The binder, a nanobody, covered a patch of strands and neighboring loops on a PRC-barrel domain-containing protein from Anaerolineales, where exposed hydrophobic side chains lay among several arginines. All structures and changes in binding described here were computed, and none was checked by experiment.

Target sequence: MFHQLFYRQRPRNENALTMLRDKKLRRGTAVWTADGHDIGHALRLHHRQNDVNPDLKLYGSYLELFSIPFGGATYIPTDFIRDYDPADNKLLLSVTLKDIAKETWNRMPLFIAHRQTTIEPLA

Starting nanobody, numbered sequentially rather than by an antibody scheme: QVQLQESGGGLVQAGGSLRLTCALSERTSSIAFMGWFRQPPGKEREFVASLFLGNGITHYTDSVKGRFTISRDNAENTLYLQMNSLKTEDTAVYYCAAYVDNENDPPNSKLYWGQGTQVTVSS

Here is the predicted structure of the unmutated complex.
């Protein structure tokens, strides 16, 4: 198991979270991949609790969306949110549909399943 | 348990119209979105349209934009798909789906499916 030090040494990426809060990301906003796929509807943010297993390769915050191509909830690290355009009502990711499948972000992380998050509702 | 009942399918000539209906068996304010999917003969089930109930945001697959309209009644128990300018490639079993989103306990969220209604478009 990898230790918590790996994740504590990563810079916390607050830029996306600040942008989403300033622009008031709406629940239900369309989520688009870097390769141009509309993959679903934004639902909420999950913020990982500090004492989750430090040996896992986890990010600090995740966007939960319902993903149409995957037929279920998908959990994208906020580090991979590129932009949010309220005028177009689009949330743009920096990852592709293939990247999401490869990272298995279409599966619920255990720390979320075990309710080890702080939930932040969207607007 | 949410139960979905599709109706309104049938045989129609190309250029014609059909209106699909999806009735919910129970009222619940926890439904985040509803949608229509279709399974063409010999192909995988594919997305057609969705409606996010809280804010009315809709999504359509490109092949149906401008021809299909997703909507619901004021009572919130019935979802519609108005299909105009039908083409033979629209032939499929159409499925209604509803996503019950548990905002207080997200891991308990669930997608429900109807049994499907056949739409056949003849030339």
């Amino acid at each position: 198991m990898f230790h918590q030090l790996f994740y504590r040494q990563r810079p916390r990426n607050e830029n996306a979270l600040t942008m989403l809060r300033d622009k008031k990301l709406r629940r239900g906003t369309a989520v688009w991949t870097a390769d141009g796929h509309d993959i679903g509807h934004a639902l909420r943010l999950h913020h990982r609790q500090n004492d989750v297993n430090p040996d896992l390769k986890l990010y600090g915050s995740y966007l939960e969306l319902f993903s149409i191509p995957f037929g279920g909830a998908t959990y994208i690290p906020t580090d991979f949110i590129r932009d949010y355009d309220p005028a177009d009502n689009k949330l743009l990711l920096s990852v592709t549909l293939k990247d999401i499948a490869k990272e298995t972000w279409n599966r619920m992380p255990l720390f979320i399943a075990h309710r080890q998050t702080t939930i932040e509702p969207l607007a | 348990q949410v139960q979905l009942q599709e109706s309104g399918g049938g045989l129609v000539q190309a250029g014609g119209s059909l209106r699909l209906t999806c009735a919910l068996s129970e009222r619940t304010s926890s439904i985040a979105f509803m949608g229509w999917f279709r399974q063409p003969p010999g192909k995988e089930r594919e997305f057609v349209a969705s409606l996010f109930l809280g804010n009315g945001i809709t999504h359509y697959t490109d092949s149906v934009k401008g021809r299909f309209t997703i909507s619901r009644d004021n009572a919130e128990n019935t979802l519609y798909l108005q299909m105009n300018s039908l083409k033979t490639e629209d032939t499929a079993v159409y499925y209604c789906a509803a996503y019950v989103d548990n905002e207080n306990d997200p891991p308990n969220s669930k997608l429900y499916w109807g049994q499907g209604t056949q739409v056949t478009v003849s030339s």

The starting design served as the first lead.

## Variant 1

Carrying Tyr99 to Arg, Glu103 to Leu and Pro107 to Leu, the binder was predicted to interact more weakly than the current lead. Arg99 traded packing on target Phe66 for a salt bridge with target Glu64, but sat near the like charge of target Arg44. Leu103 gave up a salt bridge with target Arg27. Both changes plausibly suited this arginine-rich surface poorly.

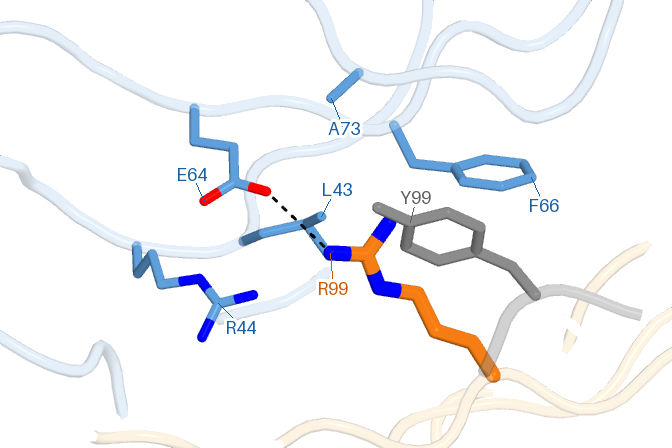
Tyr99 to Arg near target Arg44, Glu64 and Phe66, with the old side chain gray, the new one orange and target residues blue. Dashes in these pictures mark polar contacts in a single prediction; the discussion ignores those that don't recur across predictions.

## Variant 2

With Phe52 to Tyr and Asp101 to Ser, the binder was probably much weaker than the current lead. Tyr52 hydrogen-bonded to target Arg27 but lost packing on target His41 and Leu43. Ser101 kept just a hydrogen bond to target Arg44, where aspartate had formed salt bridges with both arginines, a likely cost.

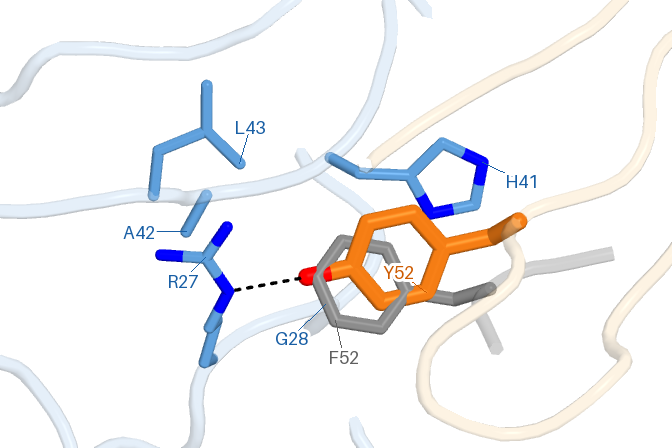
Phe52 to Tyr near target Arg27, Gly28, His41 and Leu43.

## Variant 3

With Ala32 to Ser, Phe52 to Asp and Tyr99 to Phe, the binder likely ranked below the current lead. Ser32 gained a hydrogen bond to target Arg27, and Phe99 added packing on target Leu43. Asp52, however, made no lasting contact, so losing the aromatic ring may have outweighed those gains.

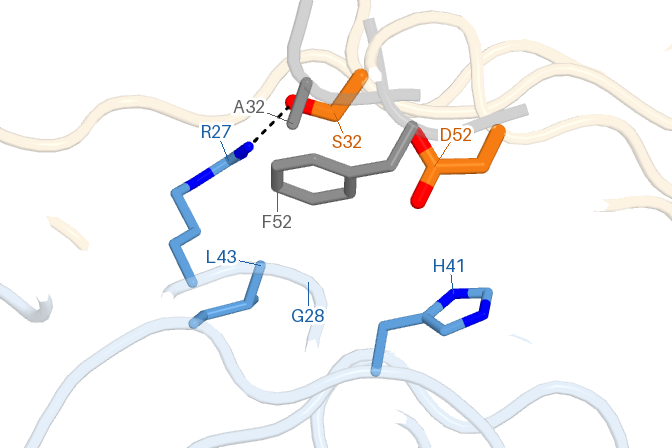
Phe52 to Asp and Ala32 to Ser near target Arg27, His41 and Leu43.

## Variant 4

The model suggested that Phe33 to Arg with Gly54 to Leu greatly hindered recognition. Arg33 reached target His41, Phe66 and Ile68, while Leu54 only grazed target Arg27. Binder Phe52 and His59 lost some packing. Placing a charge against hydrophobic residues may have been costly.

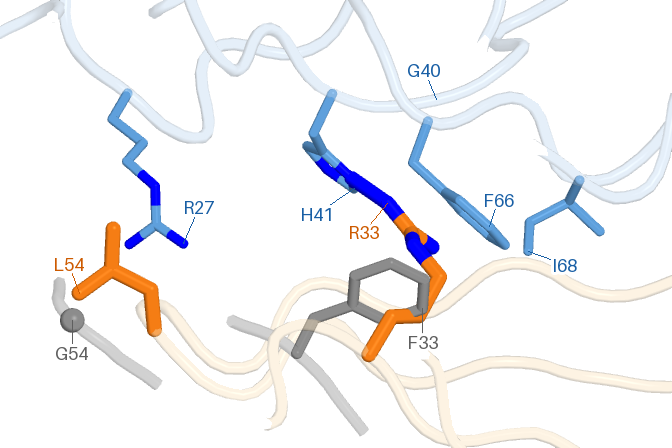
Phe33 to Arg and Gly54 to Leu near target Arg27, His41, Phe66 and Ile68.

## Variant 5

Carrying Pro107 to Ile and Leu111 to Tyr, the binder formed a far weaker predicted interaction than the current lead. In CDR3, Ile107 exchanged target Met108 for Ala113, and Tyr111 left target Phe66 for Gly71 and Gly72. Two hydrogen bonds from CDR2 also disappeared, suggesting that the disturbance spread.

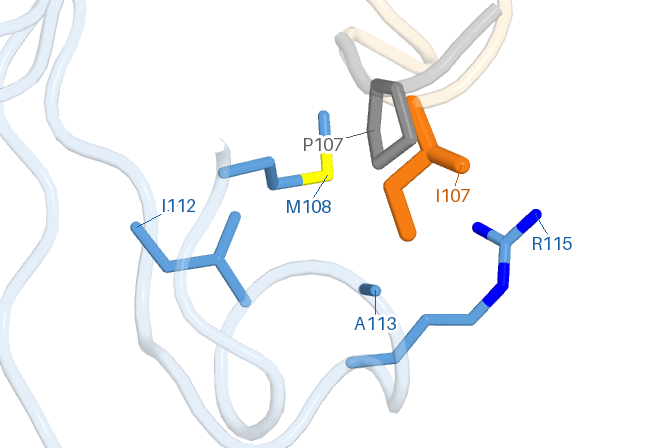
Pro107 to Ile near target Met108, Ala113 and Arg115.

## Variant 6

With Ser29 to Phe, Ile57 to Phe and Tyr99 to Phe, predicted binding was about the same as the current lead's. Position 29 stayed off the interface. Phe57 settled against target Asn89 and Phe99 added target Leu43, without evident benefit, so the starting design remained the lead.

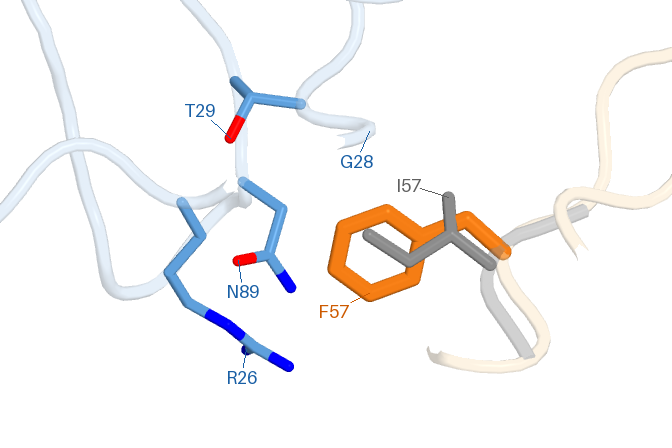
Ile57 to Phe near target Arg26, Gly28, Thr29 and Asn89.

## Variant 7

With Pro106 to Arg and Pro107 to Ala, the binder likely ranked above the current lead, and both replacements were kept. The local contacts did not explain this. Arg106 left target Arg44, His46 and Ile119 for Met108, Ala107 lost contact, and binder Asp105 lost its salt bridge with target Arg115. New contacts elsewhere, including binder Phe47 on target His41, may have compensated.

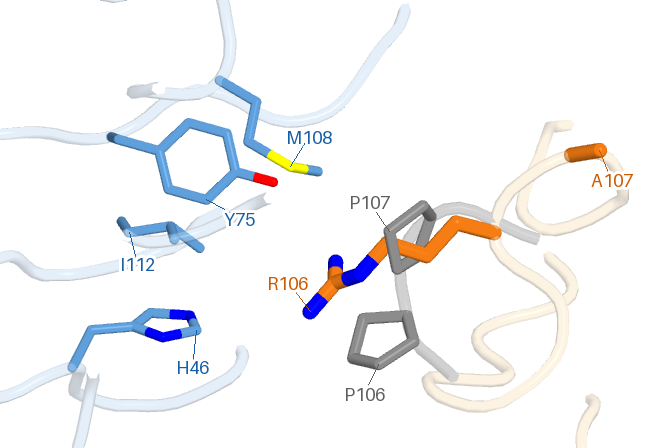
Pro106 to Arg and Pro107 to Ala near target His46 and Met108, with the old binder laid onto the new pose.

## Variant 8

The model suggested that Gly54 to Leu, Arg106 to Pro and Ala107 to Pro enhanced recognition, and this became the current lead. The prolines regained their earlier contacts. In a shifted pose, Leu54 lay against target Arg27 and Gly28, binder Phe33 reached target Ile68, and binder Phe52 reached target Phe66.

Only Leu54 now differed from the start, so it accounted for the net predicted gain, perhaps by covering surface that glycine could not. That also pointed to Arg33 as the problem in variant 4.

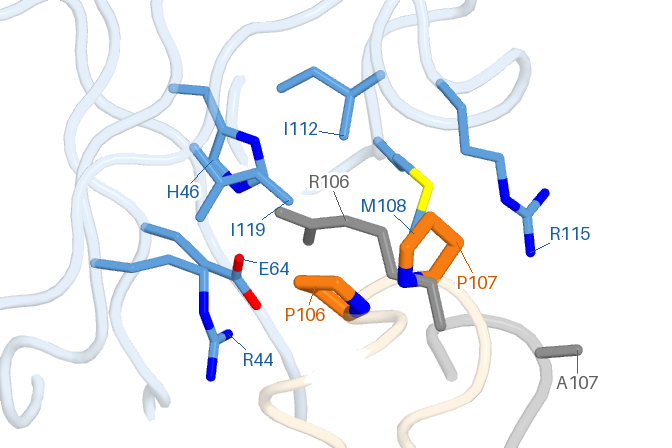
Arg106 to Pro and Ala107 to Pro near target Arg44, His46, Met108 and Arg115, with the old binder laid onto the new pose.

## Variant 9

Carrying Leu54 to Val and Asp105 to Ser, the binder was expected to interact far more weakly than the current lead. The shorter Val54 no longer reached the target, and neutral Ser105 could not keep the salt bridge with target Arg115. The pose moved, undoing the new contacts of binder Phe33 and Phe52.

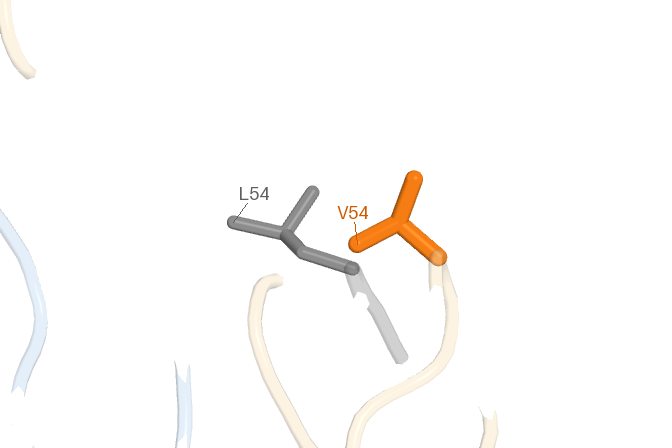
Leu54 to Val, with the old binder laid onto the new pose and no target residue close enough to draw.

## Variant 10

With Ser50 to Asp and Asp105 to Glu, the binder was probably much weaker than the current lead. Asp50 hydrogen-bonded to target His41, and Glu105 preserved the salt bridge with target Arg115. The loss may instead have reflected a shift in pose, which pulled binder Phe33, Phe52 and Leu54 off target Ile68, Phe66 and Arg27, respectively.

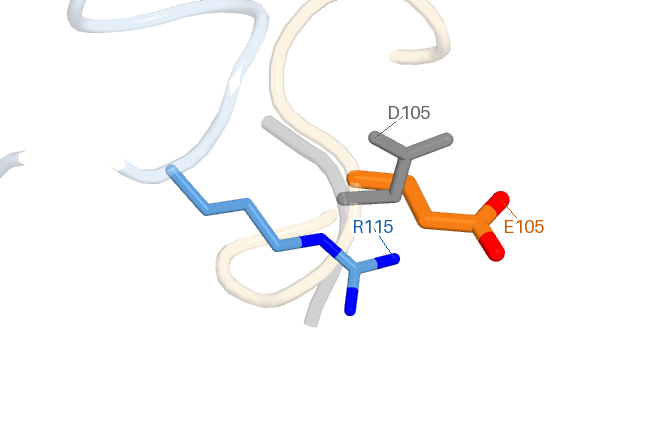
Asp105 to Glu near target Arg115, with the old binder laid onto the new pose.

## Variant 11

With Asn55 to Val and Ile57 to Val, the binder likely ranked above the current lead, and both were carried forward. Val55 packed against target Gly28, replacing hydrogen bonds to that residue's backbone and to target His41. Val57 withdrew from His41. A nonpolar side chain costs less to strip of water than an amide, which may have helped, but neither replacement was tested alone.

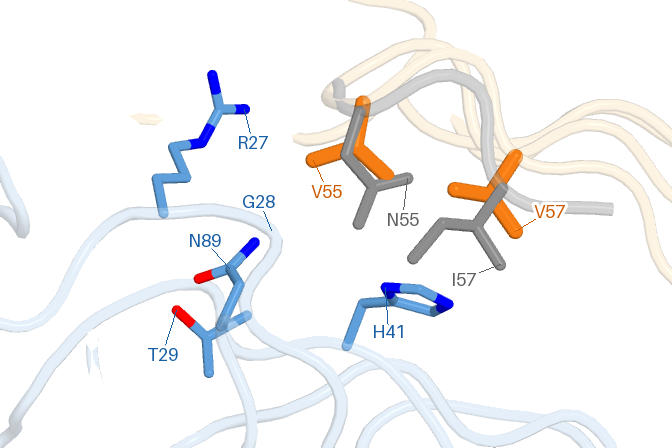
Asn55 to Val and Ile57 to Val near target Gly28 and His41.

## Variant 12

The model suggested that Met34 to Leu with Tyr99 to Phe left recognition about unchanged, and neither was kept. Position 34 remained off the interface. Phe99 held target Phe66 and added Leu43, so the tyrosine hydroxyl seemed dispensable.

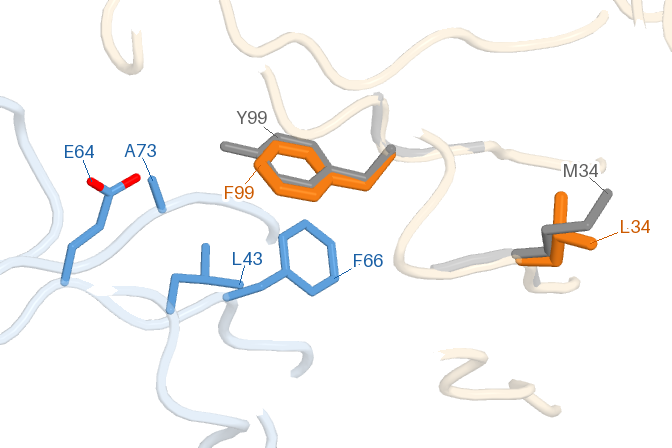
Tyr99 to Phe and Met34 to Leu, with target Leu43, Glu64 and Phe66.

## Variant 13

Carrying Pro106 to Glu, Pro107 to Gln and Leu111 to Phe, the binder had a far weaker predicted interaction than the current lead. It could not be placed reliably, so its contacts were unknown. Flexible polar residues had replaced two rigid, well-packed prolines, which may have loosened CDR3.

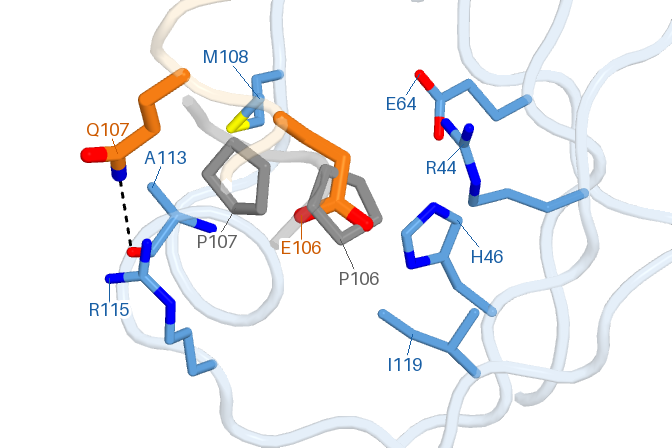
Pro106 to Glu and Pro107 to Gln near target His46, Met108 and Arg115.

## Variant 14

With Asn108 to Arg and Leu111 to Tyr, the binder was probably much weaker than the current lead. Like the asparagine, Arg108 only brushed target Arg115. Tyr111 kept target Phe66 and added Gly71, but binder Leu54 and Val55 lifted off target Gly28. As in variant 5, the larger ring may have disturbed the seating of CDR2.

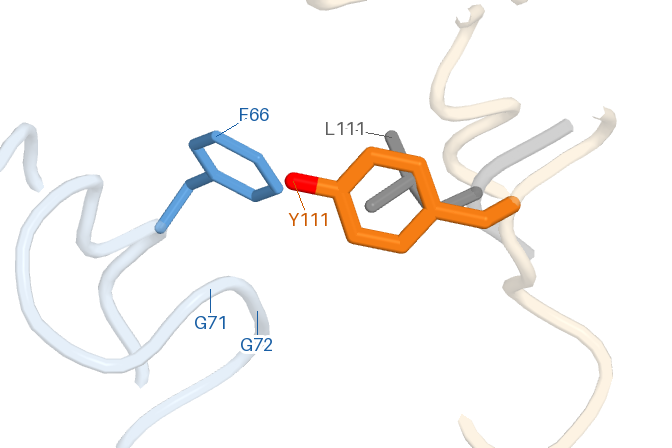
Leu111 to Tyr near target Phe66, Gly71 and Gly72.

## Variant 15

With Phe33 to Ile and Tyr99 to Phe, the binder likely ranked far below the current lead. Ile33 kept target Phe66 but lost Ile68, and binder Phe52 lost both. Phe99 again added target Leu43 and had been tolerated in variant 12, making the missing ring at 33 the likelier cause.

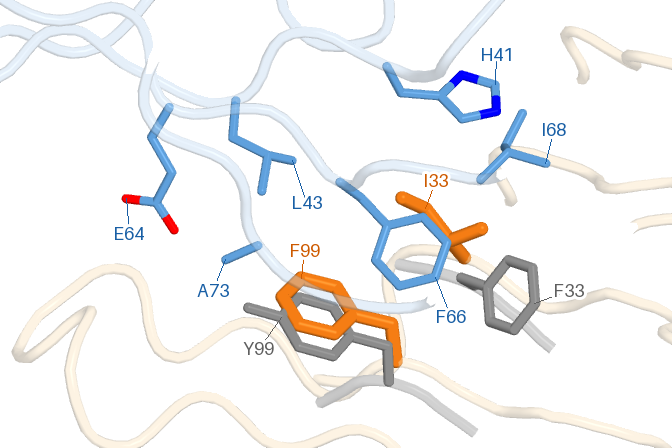
Tyr99 to Phe and Phe33 to Ile near target Leu43, Phe66 and Ile68.

## Variant 16

The model suggested that Leu54 to Gln, Tyr99 to Ile and Pro107 to Asp severely hindered recognition. No dependable pose emerged. The original residues had packed around target Gly28, Phe66 and Met108, respectively, so three parts of the interface may have suffered together.

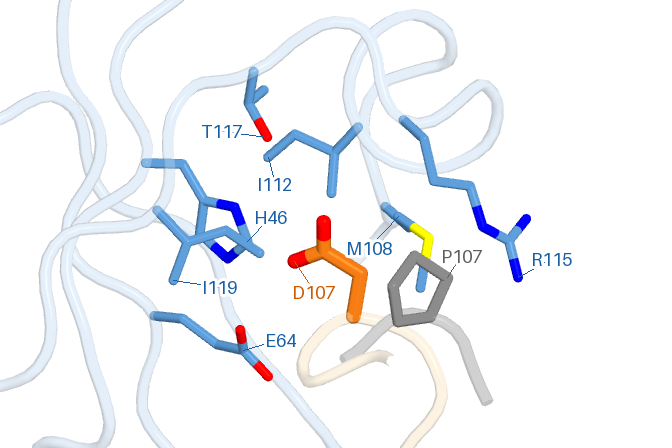
Pro107 to Asp near target Met108, Ile112 and Arg115, with the variant laid onto the earlier design's pose.

## The final design

Variant 11 was the best overall, carrying Gly54 to Leu, Asn55 to Val and Ile57 to Val, all in CDR2. It was predicted to bind far better than the start, with a confidently modelled interface.

Final sequence: QVQLQESGGGLVQAGGSLRLTCALSERTSSIAFMGWFRQPPGKEREFVASLFLLVGVTHYTDSVKGRFTISRDNAENTLYLQMNSLKTEDTAVYYCAAYVDNENDPPNSKLYWGQGTQVTVSS

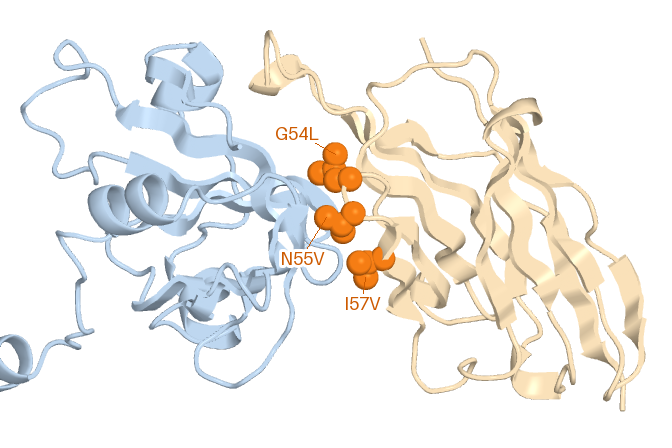
The final complex, with the target pale blue, the binder pale orange and side chains that differ from the start as orange spheres.

## What this target wants

The predictions favored hydrophobic cover of target Phe66 and Ile68, supplied by aromatic rings at binder positions 33, 47, 52 and 99 and leucine at 111. Around target Gly28, they favored leucine at 54 and the valine pair at 55 and 57.

The best design also matched target Arg27, Arg44 and Arg115 with acidic residues at binder positions 101, 103 and 105. Its prolines at 106 and 107 packed around target His46 and Met108, although an arginine and alanine pair had been predicted to improve the starting design.

Variants fared worse in the predictions when they replaced Phe33 or Phe52, removed those acids, put an acid at 50, shortened Leu54 or enlarged Leu111. These changes always came with others, so each warning remains an inference.